Reading a nanobody interface on Spt4, one variant at a time

The target is the transcription elongation factor Spt4 from a leotiomycete-type fungus (leotiomyceta), possibly a single domain of it. Spt4 is known for working with its partner Spt5 as RNA polymerase transcribes. The binder is a nanobody. All structures here are computed models, and each change in binding is likewise a prediction, not a measurement.

Target sequence: MTTRSSRACLVCSVVLPQAKFVQSGCPNCEDFLEMRGSQDVVLDCTSEVFEGVMFLTTHAANDSWVAKWQRLQGYLPGLYAVKVNGILSEEYIAAAENAGVKYIPRDGSATTDDQ

Starting nanobody sequence: QVQLVESGGGSVQAGGSLRLSCAASGNISSVRTYGWFRQAPGKEREGVAALIPDYGITYYADSVKGRFTVSLDNAKNTVYLQMNSLKPEDTALYYCAAAKRYLSPSRTKPENFDYWGQGTQVTVSA

Predicted complex (target, then binder):
Amino acid sequence: MTTRSSRACLVCSVVLPQAKFVQSGCPNCEDFLEMRGSQDVVLDCTSEVFEGVMFLTTHAANDSWVAKWQRLQGYLPGLYAVKVNGILSEEYIAAAENAGVKYIPRDGSATTDDQ
Amino acid sequence: QVQLVESGGGSVQAGGSLRLSCAASGNISSVRTYGWFRQAPGKEREGVAALIPDYGITYYADSVKGRFTVSLDNAKNTVYLQMNSLKPEDTALYYCAAAKRYLSPSRTKPENFDYWGQGTQVTVSA
Repeated sequence: MTTRSSRACLVCSVVLPQAKFVQSGCPNCEDFLEMRGSQDVVLDCTSEVFEGVMFLTTHAANDSWVAKWQRLQGYLPGLYAVKVNGILSEEYIAAAENAGVKYIPRDGSATTDDQ
Repeated sequence: QVQLVESGGGSVQAGGSLRLSCAASGNISSVRTYGWFRQAPGKEREGVAALIPDYGITYYADSVKGRFTVSLDNAKNTVYLQMNSLKPEDTALYYCAAAKRYLSPSRTKPENFDYWGQGTQVTVSA
């Protein structure tokens, strides 16, 4: 499948084909987003509009300054977007927060100051 | 409801190779992460390698990277650990483990795995 069918997760920014999100879910967020088997959830929690892809290796995920800057620490190796444009609905934001994941948009509007 | 049975352990001289097998049975469609762990006498059980079949992701402890390879034969539902260039420090009881969740490298800890095998001994002599 080509990149034109790729989407980025609104929470963790992992980039995968839409079909893969439906088949297997999000490798980082599945516990609270539950995308697997649901095209509607995939469309709600991922975006076609993303910029700046990069590879995250196992070492980079744990220790890299880039992983810290992009809030990717602890995520699985793979392809990630620097910026993801889209709105995650309150229902999914609440699910993430209930699982201990603070949702911070990846569209370039957020900072680490929570203000 | 997932059973894991390890085999292939044994004794080998340093520099040698062994291939461990882990046959999975039961509700294996629920497994998201397979892991190999090891425990040397007097030490804590530590993660060695992990495999996430749905994404083709593998990762390894630094001490074994480049020497060990984890793989899965879907037809036989068997996870393998190929161990090359073995060192005496690799001597341990090796366990196969499975989790119902996708686990990242930092979460590859014994408490996060749901199912365990009985272990198979690997002894590497100088």

Residues are counted straight along each chain, not by an antibody scheme. The target site combines Leu16 on a strand, Lys20, Ser24, Thr58 and Asn62 on helices, and loop residues Gly25, Cys26, Pro27, Glu30, Asp31, Arg36, Gly74, Leu76 and Pro77. It therefore offers greasy patches beside both positive and negative charges. The starting nanobody is the first parent; a variant that ranks better replaces it.

What happens with R32Y/Y55I? In CDR1, the binder's Arg32 sits near the target's Arg36, a like charge. In CDR2, the binder's Tyr55 packs against target Leu16, Lys20, Ser24 and Pro27, and its side chain hydrogen-bonds to the backbone of Gly25.

Prediction: the variant ranks far worse, and the parent stays. The model settles on no trustworthy arrangement, so there are no new contacts to read. A likely factor is that Ile55 has neither the aromatic ring nor the polar group of tyrosine.

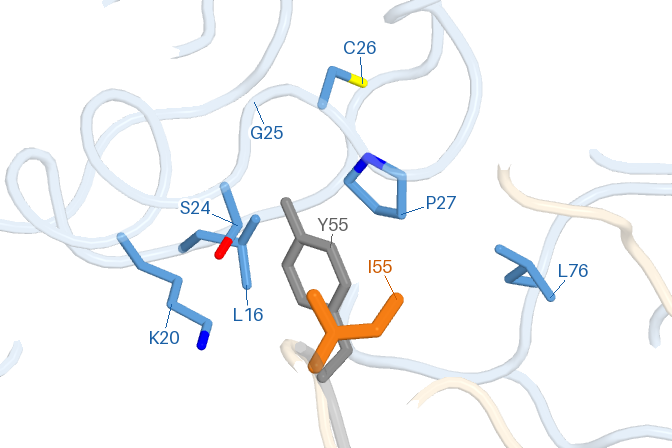
Y55I near target Leu16, Lys20, Ser24 and Pro27, with the variant laid onto the earlier pose; old side chain gray, new one orange, target residues blue. Here and below, any dashes link polar atoms that lie close in one sampled model; some don't hold up in repeat predictions, and the text doesn't count them.

Does Y55I fare differently beside another partner, as Y55I/L103Q? Tyr55 has the contacts just described, while Leu103 in CDR3 only grazes target Leu76.

Prediction: this variant is computed to be very unfavorable, and the parent is kept. Again the binding pose is not reliable. Loss of the aromatic ring at 55 may contribute, but a polar glutamine replacing greasy Leu103 could matter too.

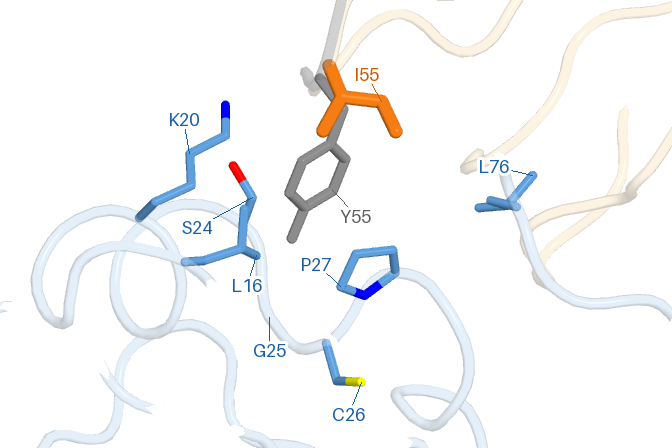
Y55I beside target Leu16, Lys20, Ser24, Pro27 and Leu76.

What if the charge at 32 is simply removed, in R32N/S106G? Arg32 still faces the like charge of target Arg36. Ser106, in CDR3, lightly touches target Asn62 and Gly74.

Prediction: the variant is expected to reduce affinity greatly, so the parent remains. No dependable pose emerges. Removing a like charge might seem helpful, so the parent's contacts do not explain this result.

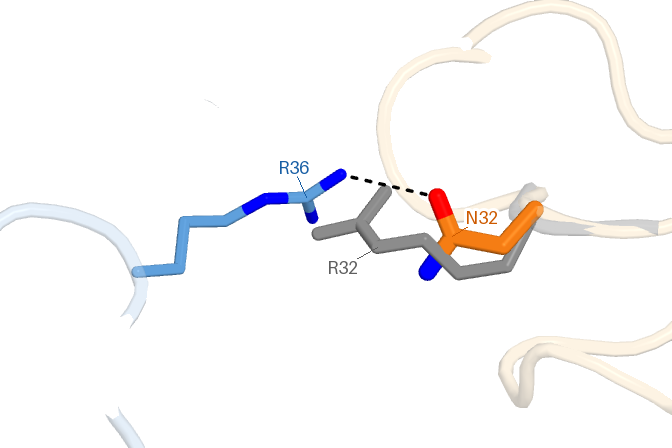
R32N and the neighboring target Arg36.

How does R32Y/Y55F compare? The first substitution replaces the arginine near target Arg36; the second keeps the ring at 55 but drops the hydroxyl that bonds to the Gly25 backbone.

Prediction: the variant ranks better and becomes the parent. Tyr32 now packs on Arg36 and hydrogen-bonds to it. Phe55 keeps its packing on Leu16, Lys20, Ser24 and Pro27 without the Gly25 bond. Asp54 gains a hydrogen bond to Ser24, while Ser104 loses its packing on Leu76. R32Y/Y55I differs from this variant only at 55, so that comparison isolates a predicted preference for phenylalanine over isoleucine there, probably because the ring suits this surface.

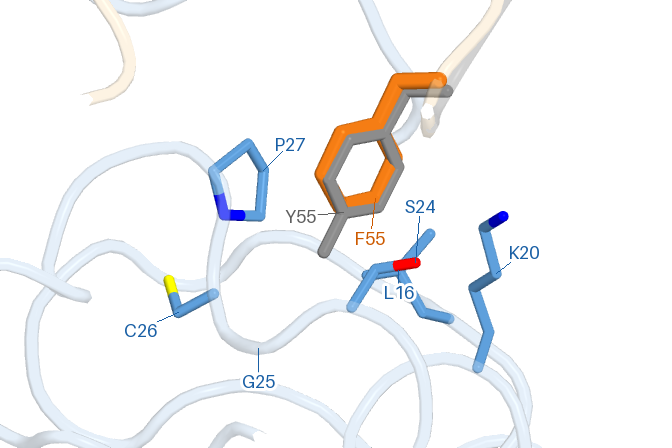
Y55F with target Leu16, Lys20, Ser24, Gly25 and Pro27.

Can D54P/S104R hold the interface? In CDR2, Asp54 hydrogen-bonds to Lys20 through its backbone, bonds to and packs on Ser24, and forms a salt bridge with Arg36. In CDR3, the Ser104 side chain hydrogen-bonds to the backbone of Gly74.

Prediction: the variant is inferior by the score, and the parent stays. Pro54 keeps only the backbone bond to Lys20. Arg104 packs on target Tyr75 instead of bonding to Gly74, and binder Tyr59 newly packs on Leu76. The likely cost is the lost acidic side chain facing Arg36, though S104R may share the blame.

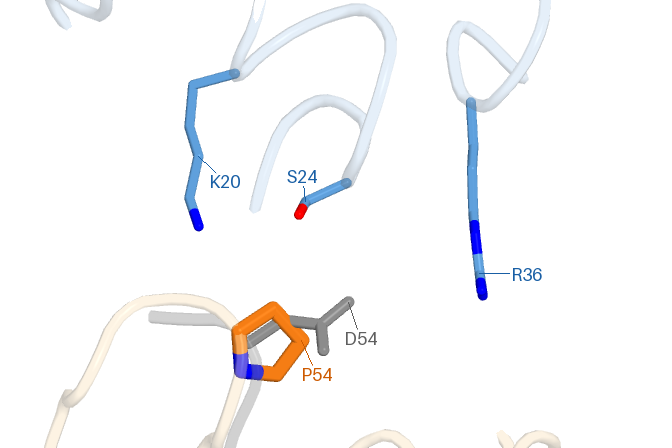
D54P near target Lys20, Ser24 and Arg36.

What does Y32Q/I52W do? Tyr32 packs on and hydrogen-bonds to target Arg36; Ile52, in CDR2, packs on target Leu76.

Prediction: the variant is predicted to bind much worse, leaving the parent in place. The modeled pose cannot be trusted. Glutamine gives up the ring at 32 and tryptophan is much bulkier than isoleucine, so either change could be responsible.

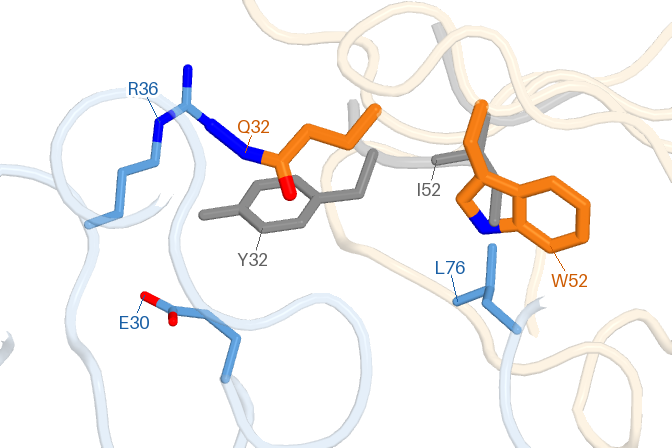
Y32Q and I52W with target Glu30, Arg36 and Leu76.

Is the negative charge at 54 enough, in D54E/F55S? Asp54 engages Lys20, Ser24 and Arg36, and Phe55 packs on Leu16, Lys20, Ser24 and Pro27.

Prediction: the variant ranks far worse, and the parent is unchanged. No steady pose is found. Serine is small and polar, so it likely cannot replace the broad packing of Phe55; the part played by glutamate's extra length remains open.

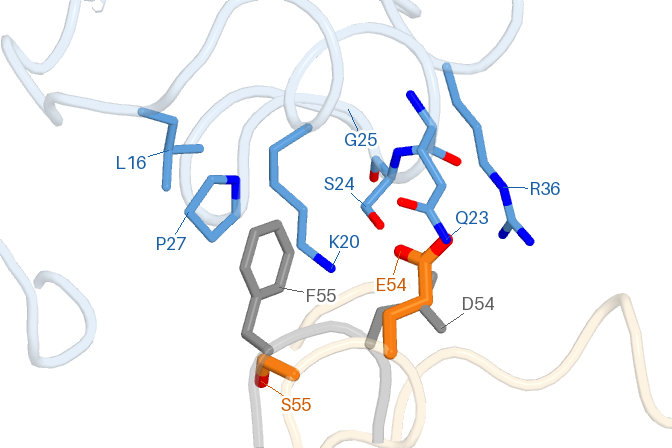
D54E and F55S near target Leu16, Lys20, Ser24, Pro27 and Arg36, with the variant laid onto the earlier pose.

What if arginine returns at 32 while 104 turns greasy, in Y32R/S104I? Tyr32 has its packing and hydrogen bond with Arg36, and the Ser104 side chain bonds to the Gly74 backbone.

Prediction: the variant is computed to be about even with the parent, which is retained. Arg32 again sits by a like charge, and Asp54 loses its bond to and packing on Ser24. In exchange, Ile104 and Tyr59 pack on Leu76, and Tyr102 packs on Ser24. The new greasy contacts may offset the losses.

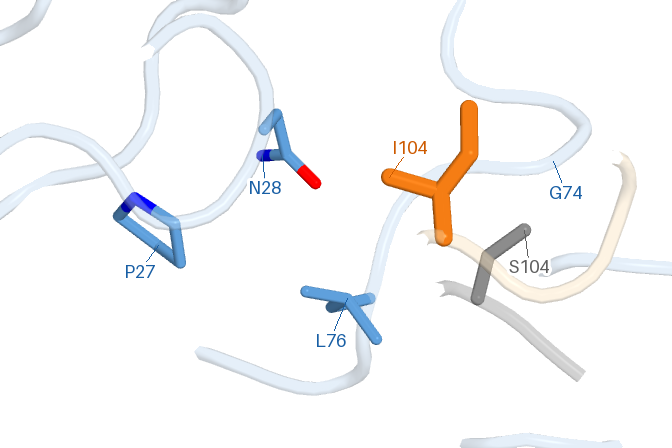
S104I near target Pro27, Asn28, Gly74 and Leu76.

How does D54E fare with a different partner, in D54E/R107W? Asp54 still contacts Lys20, Ser24 and Arg36; Arg107, in CDR3, only brushes target Asp31.

Prediction: the variant is expected to reduce affinity severely, so the parent stays. It gives no reliable pose. Glutamate keeps the charge but is longer, which may upset the compact contacts at 54; bulky Trp107 is an equally possible cause.

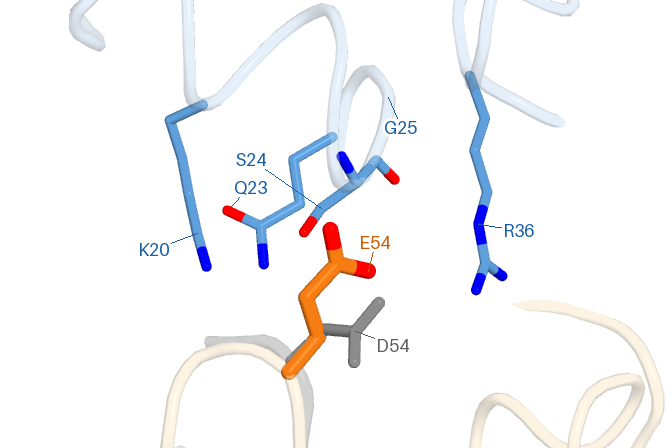
D54E with target Lys20, Ser24 and Arg36, the variant laid onto the earlier pose.

What follows from S29A/L103R, at two lightly touching positions? Ser29, in CDR1, brushes target Arg36, and Leu103 grazes target Leu76.

Prediction: the variant is very unfavorable by computation, and the parent is kept. No convincing pose results. The slight contacts alone do not account for so large a drop, though placing a charge where a greasy leucine sits may be part of it.

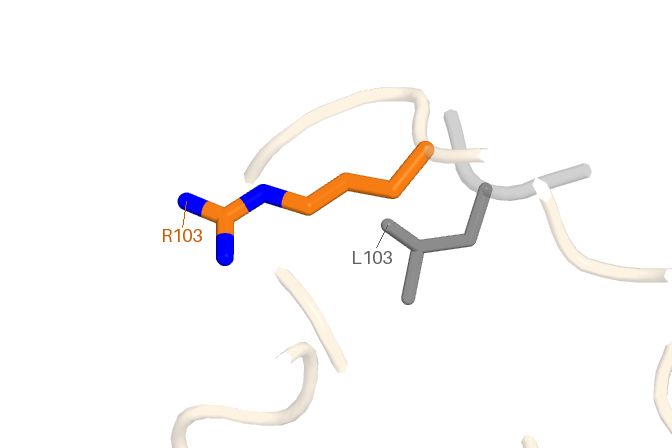
L103R, laid onto the earlier pose, with no target residue close enough to be drawn.

Does proline at 54 behave differently beside a lysine, in D54P/L103K? Asp54 supplies the bonds to Lys20 and Ser24 and the salt bridge with Arg36; Leu103 still barely meets Leu76.

Prediction: the variant ranks far worse, and the parent holds. The pose is not dependable. Losing the acidic group at 54 and gaining a charge at 103 are both plausible causes, and this pair cannot separate them.

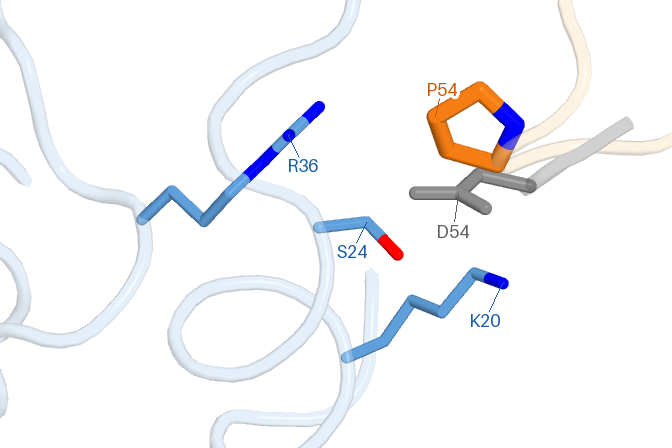
D54P near target Lys20, Ser24 and Arg36.

What do R101K/Y102T change in CDR3? Arg101 packs on target Asp31 and forms a salt bridge with it. The Tyr102 side chain hydrogen-bonds to the Ser24 backbone while packing on Cys26, Pro27 and Glu30.

Prediction: the variant is predicted to bind much worse, and the parent remains. No firm pose is available. Lysine preserves the positive charge, whereas threonine loses the aromatic ring, so Y102T is the more likely source of harm, though not a proven one.

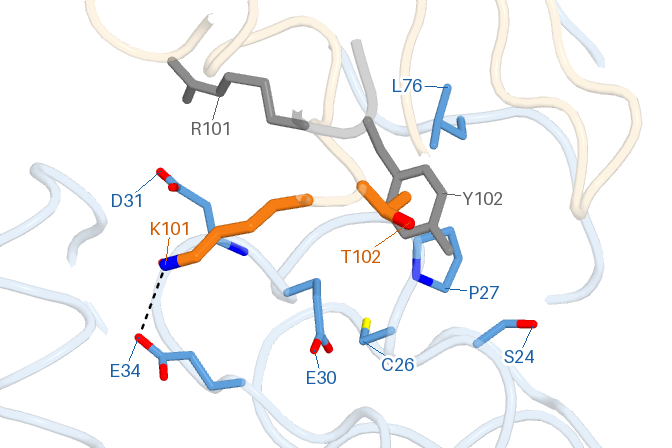
R101K and Y102T near target Ser24, Pro27, Glu30 and Asp31.

Can Y59L/P105Q adjust the edge of the site? Tyr59, in CDR2, lightly touches target Leu76, and Pro105, in CDR3, lightly touches Thr58 and Leu76.

Prediction: the variant is superior by the score and becomes the parent. Leu59 grazes Thr58 and Leu76, while Gln105 grazes Thr58 and Asn62. Such small shifts do not clearly explain the gain, and neither substitution can be credited alone.

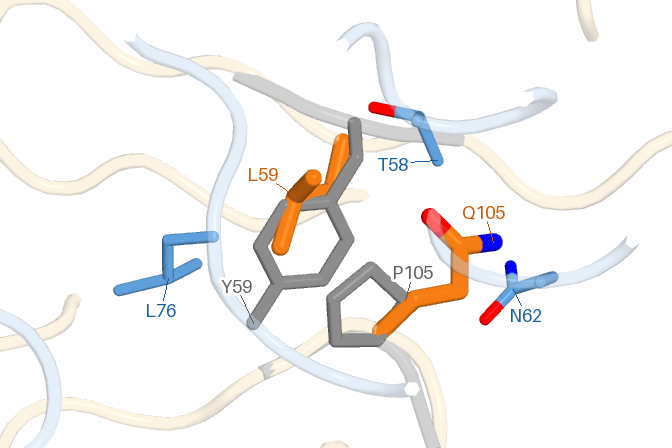
Y59L and P105Q with target Thr58, Asn62 and Leu76.

What if one ring is enlarged and another removed, in Y32W/F55Q? Tyr32 packs on and bonds to Arg36; Phe55 covers Leu16, Lys20, Ser24 and Pro27.

Prediction: the variant is expected to weaken binding greatly, so the parent stays. The model offers no secure pose. Polar Gln55 lacks the ring that packs there, which is a likely reason, but Trp32 may also contribute.

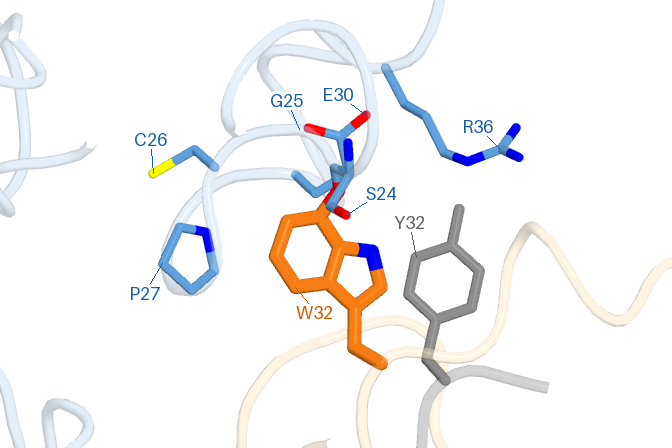
Y32W near target Pro27, Glu30 and Arg36.

What does S29F/R107Q do at the rim? Ser29 only brushes target Arg36, and Arg107 only brushes target Asp31.

Prediction: the variant ranks better and becomes the parent. Phe29 still merely brushes Arg36, and Gln107 has no lasting target contact. The contacts do not explain the improvement, which belongs to the pair.

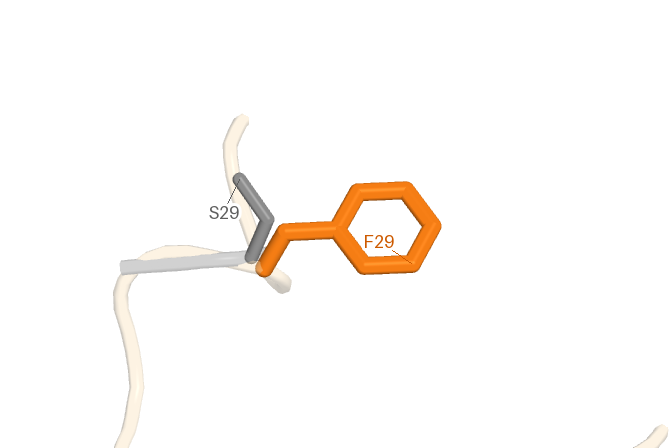
S29F, with no target residue close enough to be drawn.

How much does the shape of a greasy residue matter, in L59I/R101S? In this parent, Leu59 packs on target Leu76 and Pro77, and Arg101 packs on and forms a salt bridge with Asp31.

Prediction: the variant is computed to be far inferior, and the parent is kept. The nanobody adopts a different pose, in which Ile59 has no lasting contact and Ser101 just touches Lys20. Loss of the charge that pairs with Asp31 is a likely factor, but L59I cannot be cleared.

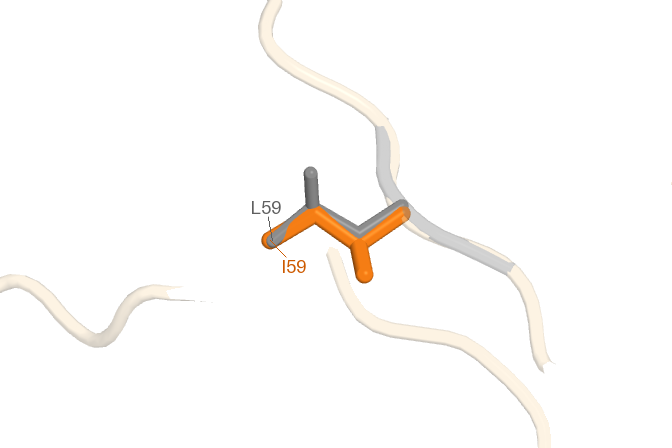
L59I, with the old binder laid onto the new pose and no target residue close enough to be drawn.

Can I52F/Y102S trade one ring for another? Ile52 packs on target Leu76. The Tyr102 side chain bonds to the Ser24 backbone, and the residue packs on Ser24, Cys26, Pro27 and Glu30.

Prediction: the variant ranks far worse, and the parent stays. Phe52 still packs on Leu76, but Ser102 only skims Pro27, Glu30 and Asp31. Asp54 gains a salt bridge with Arg36 and loses its bond to Ser24; Gln105 packs on Gly74 and forms a backbone-to-backbone hydrogen bond with it. These gains apparently do not repay the contacts lost with the large Tyr102 ring.

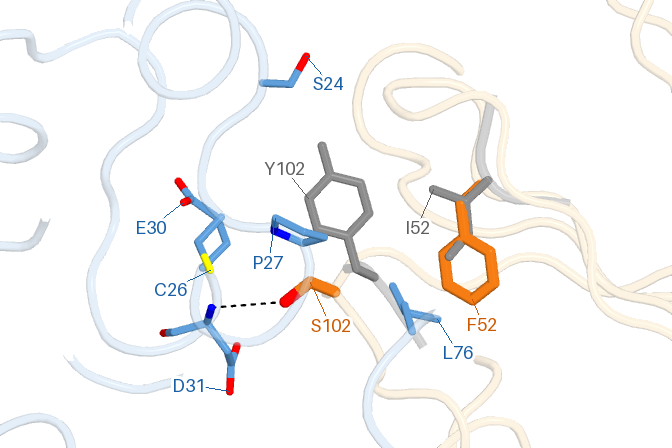
I52F and Y102S near target Ser24, Pro27, Glu30, Asp31 and Leu76.

The overall best is therefore the S29F/R107Q variant, which also carries R32Y, Y55F, Y59L and P105Q. It is predicted to bind far better than the starting nanobody.

Final nanobody sequence: QVQLVESGGGSVQAGGSLRLSCAASGNIFSVYTYGWFRQAPGKEREGVAALIPDFGITLYADSVKGRFTVSLDNAKNTVYLQMNSLKPEDTALYYCAAAKRYLSQSQTKPENFDYWGQGTQVTVSA

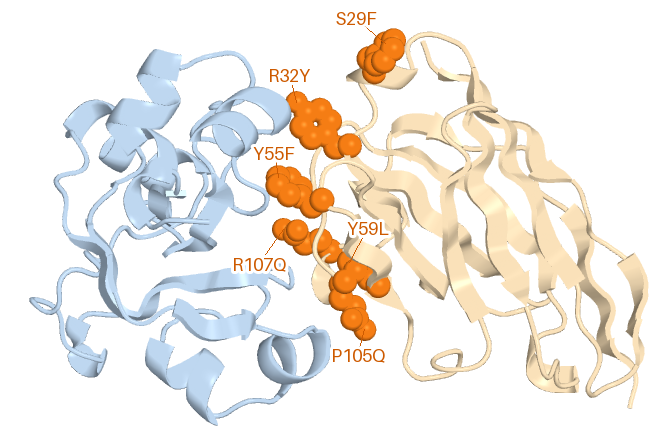
The whole final complex, target pale blue and binder pale orange, with side chains that differ from the start shown as orange spheres.

What does this target want from a binder? The predictions favor an aromatic residue at 55, over Leu16, Lys20, Ser24 and Pro27. Phenylalanine beats isoleucine in a direct comparison, and the variants with serine or glutamine also fail. They favor keeping Asp54 for Lys20 and Ser24: every variant with proline or glutamate there ranks worse, though always with a second substitution.

In CDR3, Arg101 suits acidic Asp31, and Tyr102 suits the Ser24 backbone and the surface around Pro27. Variants replacing them do poorly, but their effects are never isolated. Tyr32 works well against Arg36, while arginine there is tolerated in one pairing. Greasy Ile52, Ile57 and Leu59 cover Leu76 and Pro77; Ile57 is never varied, and larger rings at 52 appear only in failing pairs.

The predictions advise against small or polar side chains at 55 and 102, and caution against polar or charged ones at 103, where glutamine, arginine and lysine all occur in failing variants. Positions 29, 105 and 107 can accept change, but their gains come in pairs that the contacts leave unexplained.